# Nanobody design against an Atribacteria M24 peptidase domain

The target was a peptidase M24 domain-containing protein from an Atribacteria bacterium, possibly a single domain of it.

Target sequence: MVVTCAERYGLIVNLSRLVHFGEIAEELMDKLRAVAKVDASFITNTRPGKKVVDIFQEGIRTYGEVGYPGEWKLHHQGGATGYEARDYIATSKINEVVQPNQAFAWNPSIKGVKSEDTIIVNETENEIITDDPEWPKVEVEYNGEKISRPGILVEG

Starting nanobody: QVQLQESGGGLVQAGGSLRLSCTVSGRTSSTVRMGWFRQAAGKGREFVAAMEWSTDKTYHTDSVKGRFTISKDSAKNTMYLQMNSLKPEDTAVYYCAHSNLYTDDVGVERFNNWGQGTQVTVSS

Folding the sequences together gives this model.
């Protein structure tokens, strides 16, 4: 099940959450770790003054690093959000720079999984405003930092 | 959030056995990993055993391998620790631990919900 759009504080926010019935196959966990690392690269690099195109290209590079180099072509990767589900979507030609207090929702996907929250780009750090601390999480490492992203909730 | 309730502790002679139980209630669908930690008097909590809830993969610290077995009953949301060939140095408060995090680390900081603890005392 995927929830893709909601409103909070007068802002349109995007998130996705995965539910799996039964045991999780090793291949599915590998995909989850991979997509979570791509998401971590997007979120980590979304800082004031950064060119959105550079963030996008680092995400593409990370898809290759985790073993899924073509998957970025099958779905958009996200972008800025506001009073619309997306104010703009990141592409290889985007000409935008991340602004302080801007909202972003990245949504990298690999067949069967995706990772998506909405962040606010605060002055010194990003705040994940769609986080549920009790939701299952997957830990990944990006540039020496351990980062948690939404995992899979198992039913049945 | 989940609530954890341990049972099965007590006094036992060296060489004996105990089985600890930990029942999980509340938001149990958040469960990724369950574990047992123990704390001897004057020491920090140390890892004993853990298991991944959805794959049955288990982990044991070296000092208990072959003597302790972690297991579960998914239908009852209950985890067990079968402790055989108990030694006086196994004396400690045993804590049930719960995590919503998929990780390759079994450190204490990777568990975000804890039971109240149950005393295991092994006499010579």
């Amino acid at each position: 099940m995927v929830v893709t759009c909601a409103e909070r504080y007068g802002l349109i926010v995007n998130l996705s959450r995965l539910v799996h019935f039964g045991e999780i196959a090793e291949e599915l966990m590998d995909k989850l770790r991979a997509v979570a690392k791509v998401d971590a690269s997007f979120i980590t690099n979304t800082r004031p003054g950064k060119k959105v195109v550079d963030i996008f290209q680092e995400g593409i590079r990370t898809y290759g690093e985790v073993g899924y180099p073509g998957e970025w072509k099958l779905h958009h990767q996200g972008g800025a959000t506001g009073y619309e589900a997306r104010d703009y979507i990141a592409t290889s030609k985007i000409n935008e720079v991340v602004q302080p207090n801007q909202a972003f929702a990245w949504n990298p996907s690999i067949k069967g999984v995706k990772s998506e929250d909405t962040i606010i780009v605060n002055e010194t750090e990003n705040e994940i405003i769609t986080d549920d601390p009790e939701w299952p999480k997957v830990e990944v490492e990006y540039n020496g930092e351990k980062i948690s992203r939404p995992g899979i909730l198992v039913e049945g | 959030q989940v609530q954890l309730q341990e049972s099965g502790g007590g006094l036992v002679q060296a060489g004996g056995s105990l089985r600890l139980s930990c029942t999980v209630s509340g938001r149990t669908s958040s469960t990724v990993r369950m574990g047992w930690f123990r704390q001897a008097a004057g020491k920090g909590r140390e890892f004993v055993a853990a298991m991944e809830w959805s794959t049955d993969k288990t982990y044991h610290t070296d000092s208990v391998k072959g003597r302790f077995t972690i297991s579960k009953d998914s239908a009852k949301n209950t985890m067990y620790l079968q402790m055989n060939s108990l030694k006086p140095e196994d004396t400690a408060v045993y804590y049930c631990a719960h995590s919503n995090l998929y990780t390759d680390d079994v450190g204490v900081e990777r568990f975000n919900n804890w039971g109240q603890g149950t005393q295991v005392t092994v006499s010579s």

The site centred on a target loop, Asp132 to Pro136, and the following strand, Lys137 to Glu139. It also took in Glu23, Ile24, the helical Met29 and strand residues including Lys146, Leu153 and Val154. All structures and outcomes here were computed predictions, unverified by measurement. Each candidate was made from and compared with the incumbent, the best design so far.

## CDR1 and CDR3 around target Pro136

The first candidate, V32I, enlarged a CDR1 valine that rested on target Pro136. The predicted binding verdict on V32I was strongly unfavorable. Ile32 still met Pro136, but binder Tyr102 lost its hydrogen bond to the backbone of target Ile152. The extra carbon may have crowded a snug spot.

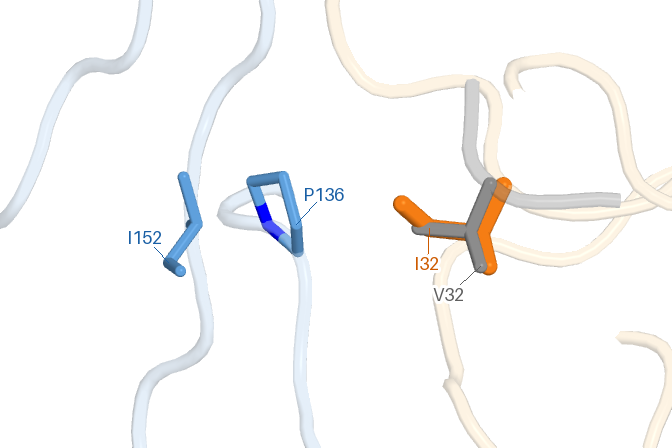
V32I beside target Pro136 and Ile152, with the old side chain gray, the new one orange and target residues blue. Only one of the repeated predictions is pictured each time, with dashes for its possible hydrogen bonds; a bond that most other predictions lack is treated as absent in the text.

N100Q lengthened CDR3 Asn100, which hydrogen-bonded to the backbone of target Pro133 and Trp135 and paired its own backbone with that of Lys137. Our model suggested that N100Q severely hindered recognition of the target. The variant could not be placed reliably. Glutamine's amide probably reached too far to fit the same backbone groups.

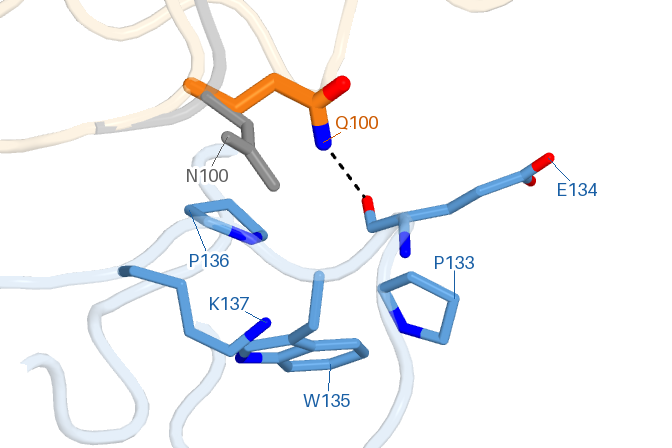
N100Q and the target stretch from Pro133 to Lys137.

L101D put an acid in place of CDR3 Leu101, which lay across target Lys137, Val138 and Glu139. The variant's predicted affinity decreased sharply. Asp101 touched only Lys137, and binder Tyr102 and Thr103 lost their hydrogen bonds to Glu139, while packing shifted elsewhere. A short carboxylate likely covered the strand poorly and repelled Glu139.

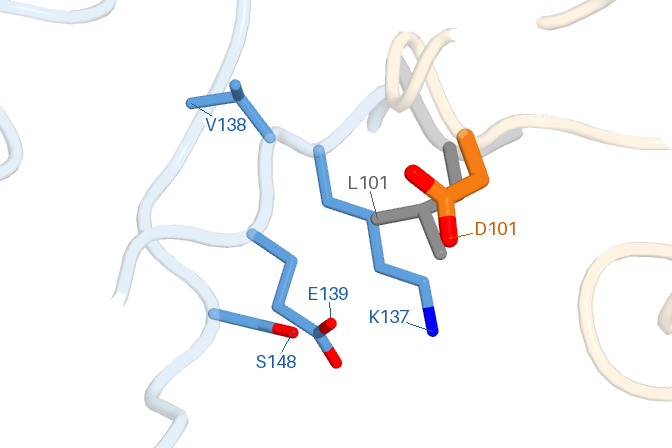
L101D with target Lys137, Val138, Glu139 and Ser148.

N100S shortened the binder asparagine that held the backbone of target Pro133 and Trp135. Looking at N100S, the computed binding verdict was strongly unfavorable. No dependable arrangement of the complex emerged. Together with glutamine, serine suggested that both the amide and its exact reach mattered.

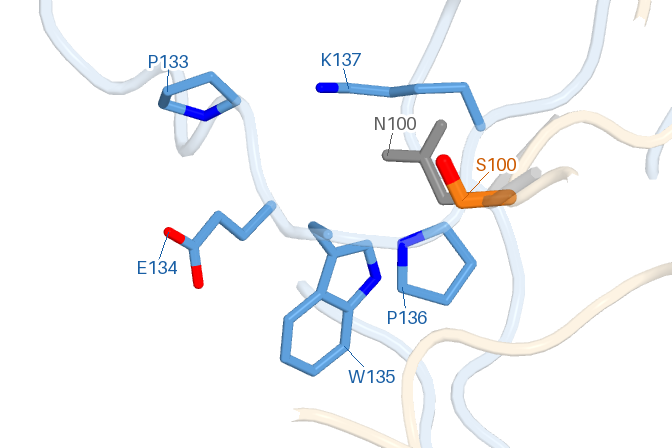
N100S alongside target Pro133 through Lys137.

## CDR2 and CDR3 near target Ile24 and Met29

S54K placed a long, positive side chain at CDR2 Ser54, which only grazed target Glu23, Ile24 and Val154. Our model suggested that S54K hindered recognition. Lys54 leaned on Val154 but made no salt bridge with Glu23, and binder Tyr102 lost its bond to target Ile152. A charge may have been costly beside these nonpolar side chains.

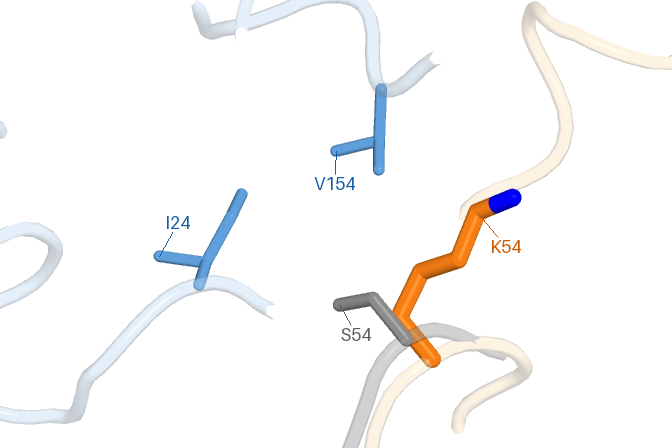
S54K near target Ile24 and Val154.

Y102V trimmed CDR3 Tyr102, which sat against target Met29 and Val138, paired backbones with Lys137 and Glu139, and hydrogen-bonded to the Ile152 backbone. The variant's modelled affinity decreased. Valine preserved all of these contacts except the Ile152 bond, so the missing hydroxyl was a plausible cause. The starting design remained the incumbent.

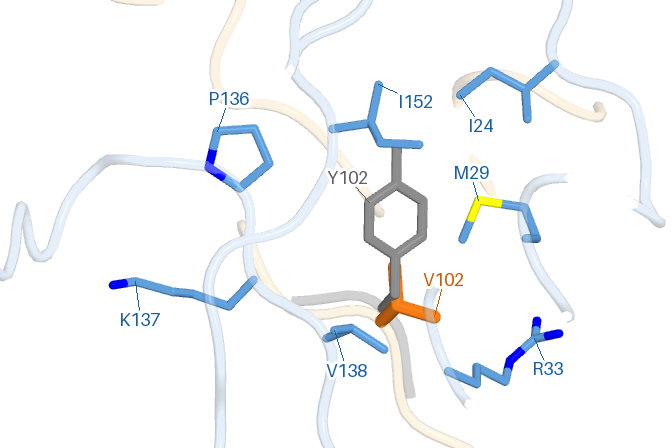
Y102V among target residues including Met29, Val138 and Ile152.

## The loop and strand from target Glu134 to Glu139

S30I introduced a branched hydrocarbon at CDR1 Ser30, which scarcely reached target Glu134 and Pro136. The predicted binding verdict was favorable, and this candidate became the incumbent. Ile30 settled against both residues, while binder Arg27 stopped packing against Glu134 and binder Ser54 gained a backbone hydrogen bond with target Ile24. Isoleucine probably buried surface that serine had left open, including the proline ring.

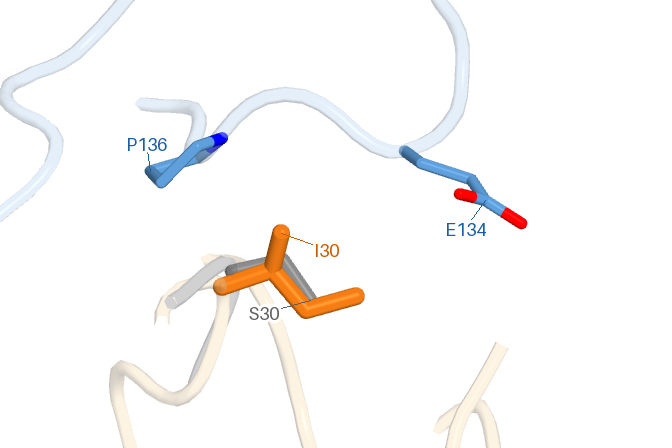
S30I beside target Glu134 and Pro136.

L101K gave a positive charge to the binder position spanning target Lys137, Val138 and Glu139. Our model suggested that L101K greatly hindered recognition. It produced no trustworthy pose from which to read contacts. Since both charges had fared badly, the position seemed to need leucine's nonpolar bulk, despite the charged target residues nearby.

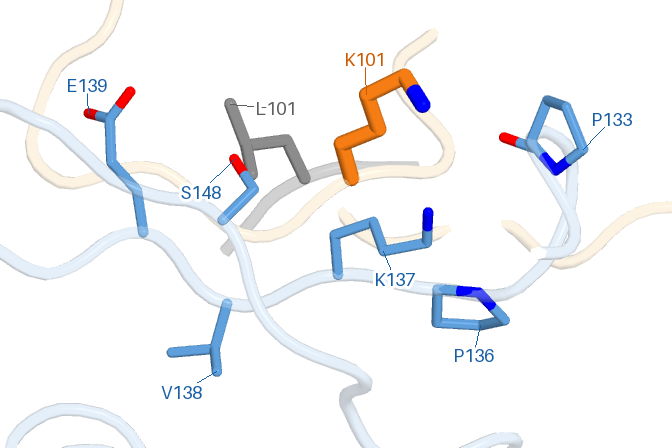
L101K laid onto the earlier design's pose, with target Pro136 through Glu139 among the residues drawn.

R27K exchanged one basic residue for another at CDR1 Arg27, which formed a salt bridge with target Glu134. The variant's expected affinity decreased. Lysine kept the bridge, but binder Gln1 and Ile30 let go of Glu134, and binder Ser29 left target Leu153. Target Arg33 gained a salt bridge with binder Glu52 but also a like-charged neighbor in binder Lys57. Arginine's broader head group may have helped seat CDR1.

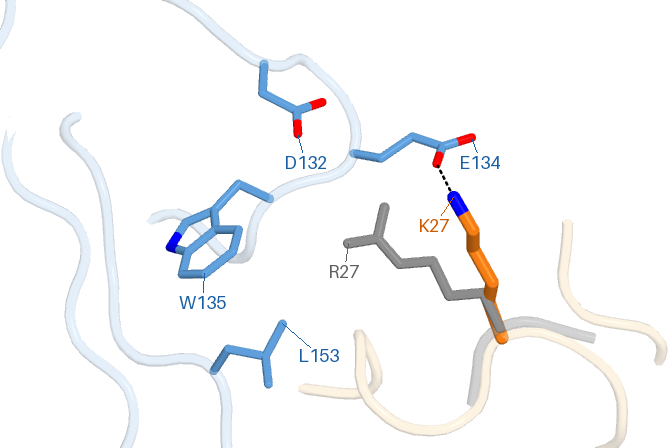
R27K with target Asp132, Glu134, Trp135 and Leu153.

## Nonpolar contacts at target Val154, Pro136 and Val138

S54E put an acid at binder Ser54, which by now touched target Ile24 and Val154 and shared a backbone hydrogen bond with Ile24. Looking at S54E, the modelled binding verdict was strongly unfavorable. Glu54 retained only Val154, and binder Gln1, Ser29 and Ile30 also lost contacts. Charge again appeared unsuited to this patch, and repulsion from target Glu23 may have added to the cost.

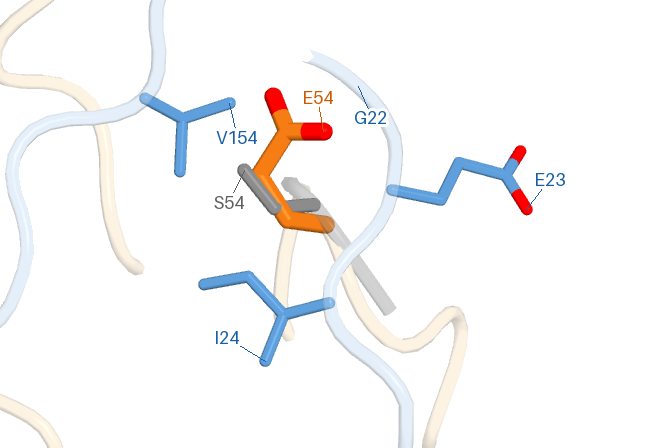
S54E near target Gly22, Glu23, Ile24 and Val154.

V32I was tried on the incumbent carrying Ile30, where binder Val32 still rested on target Pro136. Our model suggested that it severely hindered recognition here too. This time the nanobody had no reliable placement. The same result in two backgrounds pointed to little spare room around the valine.

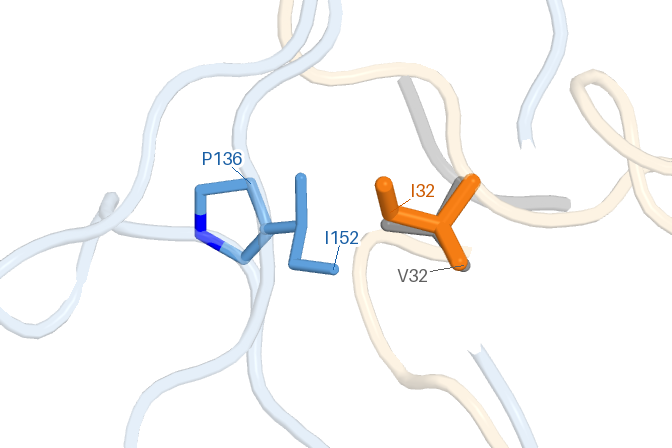
V32I with target Pro136 and Ile152.

S54F brought an aromatic ring to the binder serine lying against target Ile24 and Val154. The variant's predicted affinity increased, and it became the incumbent. Phe54 kept both contacts and the backbone bond to Ile24, while binder framework Lys72 gained a salt bridge with target Glu23. A broad, uncharged ring likely covered the nonpolar patch more fully, without the penalty of pulling a charge out of water.

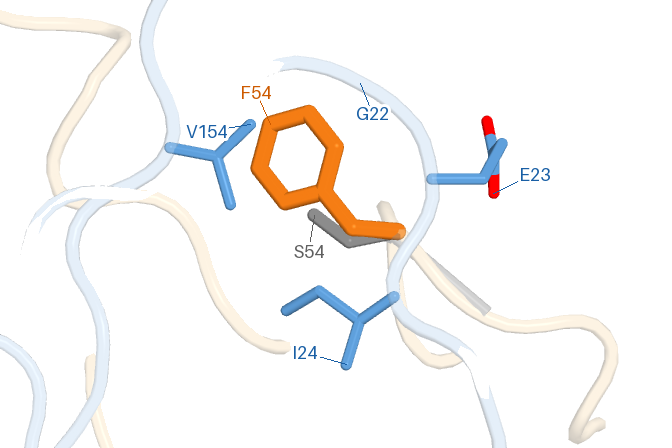
S54F beside target Gly22, Glu23, Ile24 and Val154.

Y102F removed the hydroxyl from binder Tyr102, which contacted target Met29 and Val138 and paired backbones with Lys137 and Glu139. The computed binding verdict was strongly unfavorable. Those contacts survived, but binder Phe54 lost its bond to target Ile24, binder Lys72 lost its salt bridge, and binder Asp105 approached the like-charged target Glu139. The hydroxyl seemed to matter, although local contacts did not explain why: the incumbent already lacked the bond to target Ile152.

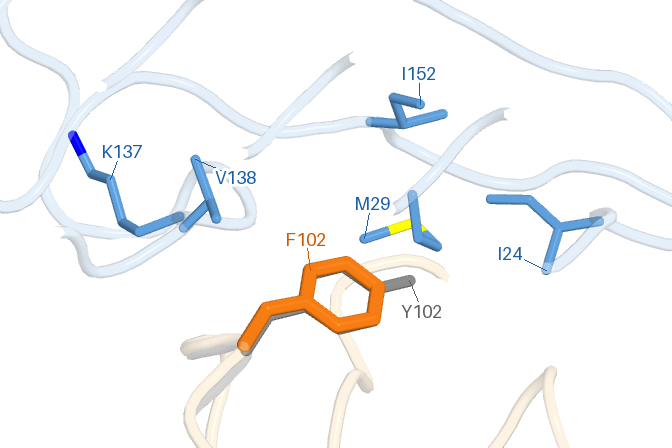
Y102F with target Ile24, Met29, Lys137, Val138 and Ile152.

## CDR1 and the target loop from Pro133 to Pro136

M34L replaced CDR1 Met34, which had no lasting contact with the target. Our model suggested that M34L enhanced recognition, and it was carried forward with Ile30 and Phe54. Leu34 had no lasting contact either, so the interface did not explain the gain. An effect on the nanobody's internal packing was one possibility.

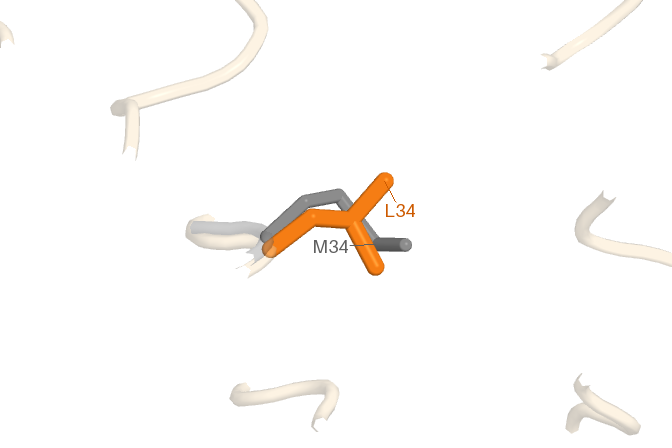
M34L, with no target residue close enough to be drawn.

I30P put proline in place of binder Ile30, which covered target Glu134 and Pro136. The variant's computed affinity decreased. Pro30 kept Pro136 and reached target Leu153, which binder Ser29 no longer touched. Target Glu134 lost its contacts with binder positions 1, 27 and 30, and binder Asp105 neared target Glu139. Proline's constrained backbone may have reshaped CDR1.

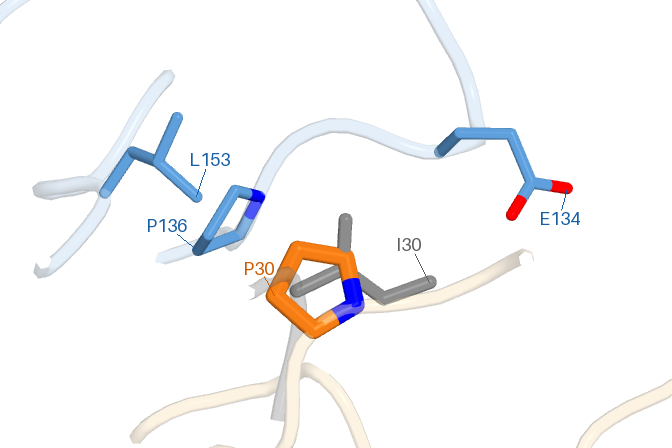
I30P beside target Glu134, Pro136 and Leu153.

N100E introduced an acid at binder Asn100, which now hydrogen-bonded to the backbone of target Pro133, Glu134 and Trp135 as well as pairing with Lys137. Looking at N100E, the predicted binding verdict was strongly unfavorable. Only the Lys137 backbone pairing remained, and binder Gln1, Ser29 and Ile30 lost contacts. Glutamate, longer and lacking a side-chain hydrogen-bond donor, probably could not engage the loop's carbonyls.

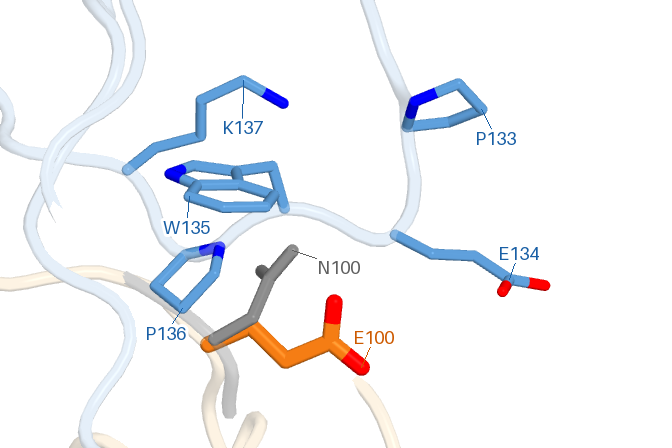
N100E and target residues Pro133 through Lys137.

## CDR2 along target Glu23 to Met29

T55R lengthened and charged CDR2 Thr55, which only brushed target Glu23, Ile24 and Met29. Our model suggested that T55R left recognition about the same, so threonine stayed. Arg55 lay against Ile24 and Met29 and formed a salt bridge with target Glu26, but also came near target Arg33. That repulsion may have cancelled the gains.

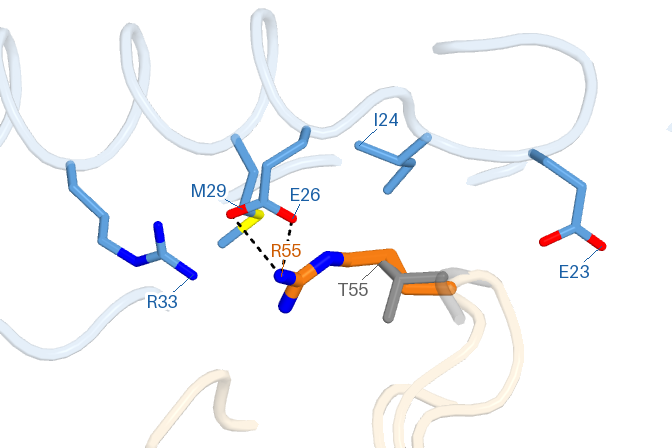
T55R among target Glu23, Ile24, Glu26, Met29 and Arg33.

F54L substituted an aliphatic side chain for binder Phe54, which covered target Ile24 and Val154 and shared a backbone bond with Ile24. The variant's predicted affinity decreased, and phenylalanine was retained. Leu54 touched only Val154, and the bridge from binder Lys72 to target Glu23 disappeared. The ring's size and flat shape apparently mattered beyond being nonpolar.

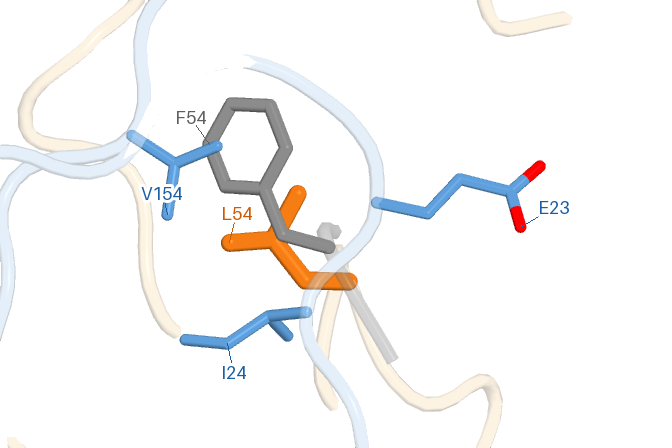
F54L near target Glu23, Ile24 and Val154.

## The whole interface

The best design combined S30I, S54F and M34L. It was predicted to bind far better than the starting nanobody, and its interface was modelled with confidence.

Final nanobody: QVQLQESGGGLVQAGGSLRLSCTVSGRTSITVRLGWFRQAAGKGREFVAAMEWFTDKTYHTDSVKGRFTISKDSAKNTMYLQMNSLKPEDTAVYYCAHSNLYTDDVGVERFNNWGQGTQVTVSS

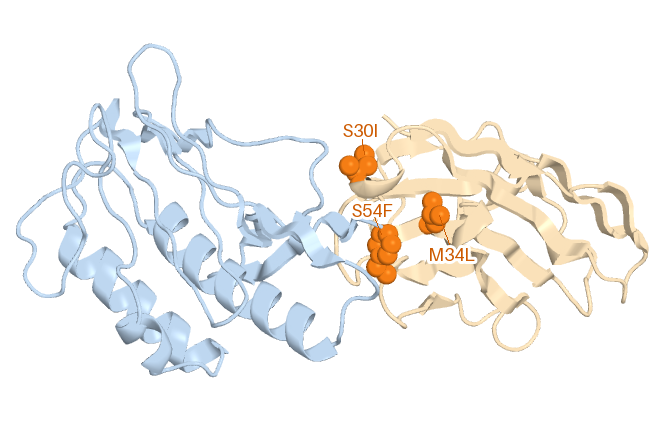
The final complex, with the target pale blue, the binder pale orange and side chains that differ from the start as orange spheres.

The predictions favored a CDR3 that ran backbone to backbone along the target's Lys137 to Glu139 strand. Binder position 100 needed asparagine's short amide for the adjoining loop, position 101 preferred leucine to either charge, and position 102 preferred a complete tyrosine. In the final model, binder Thr103 and Arg110 also engaged target Glu139, and binder Asp105 bridged to target Lys146, though none of these was varied.

Around that core, the predictions favored isoleucine at binder position 30 and the smaller valine at 32 over target Pro136, arginine at 27 facing target Glu134, and phenylalanine at 54 on target Ile24 and Val154. Leucine was preferred at binder position 34, away from the contacts. They disfavored charges at binder positions 54, 100 and 101, proline at 30, and even conservative replacements at 27, 32, 100 and 102. At the interface itself, the predicted gains came from giving larger nonpolar side chains to serines that had started with only a glancing touch on the target.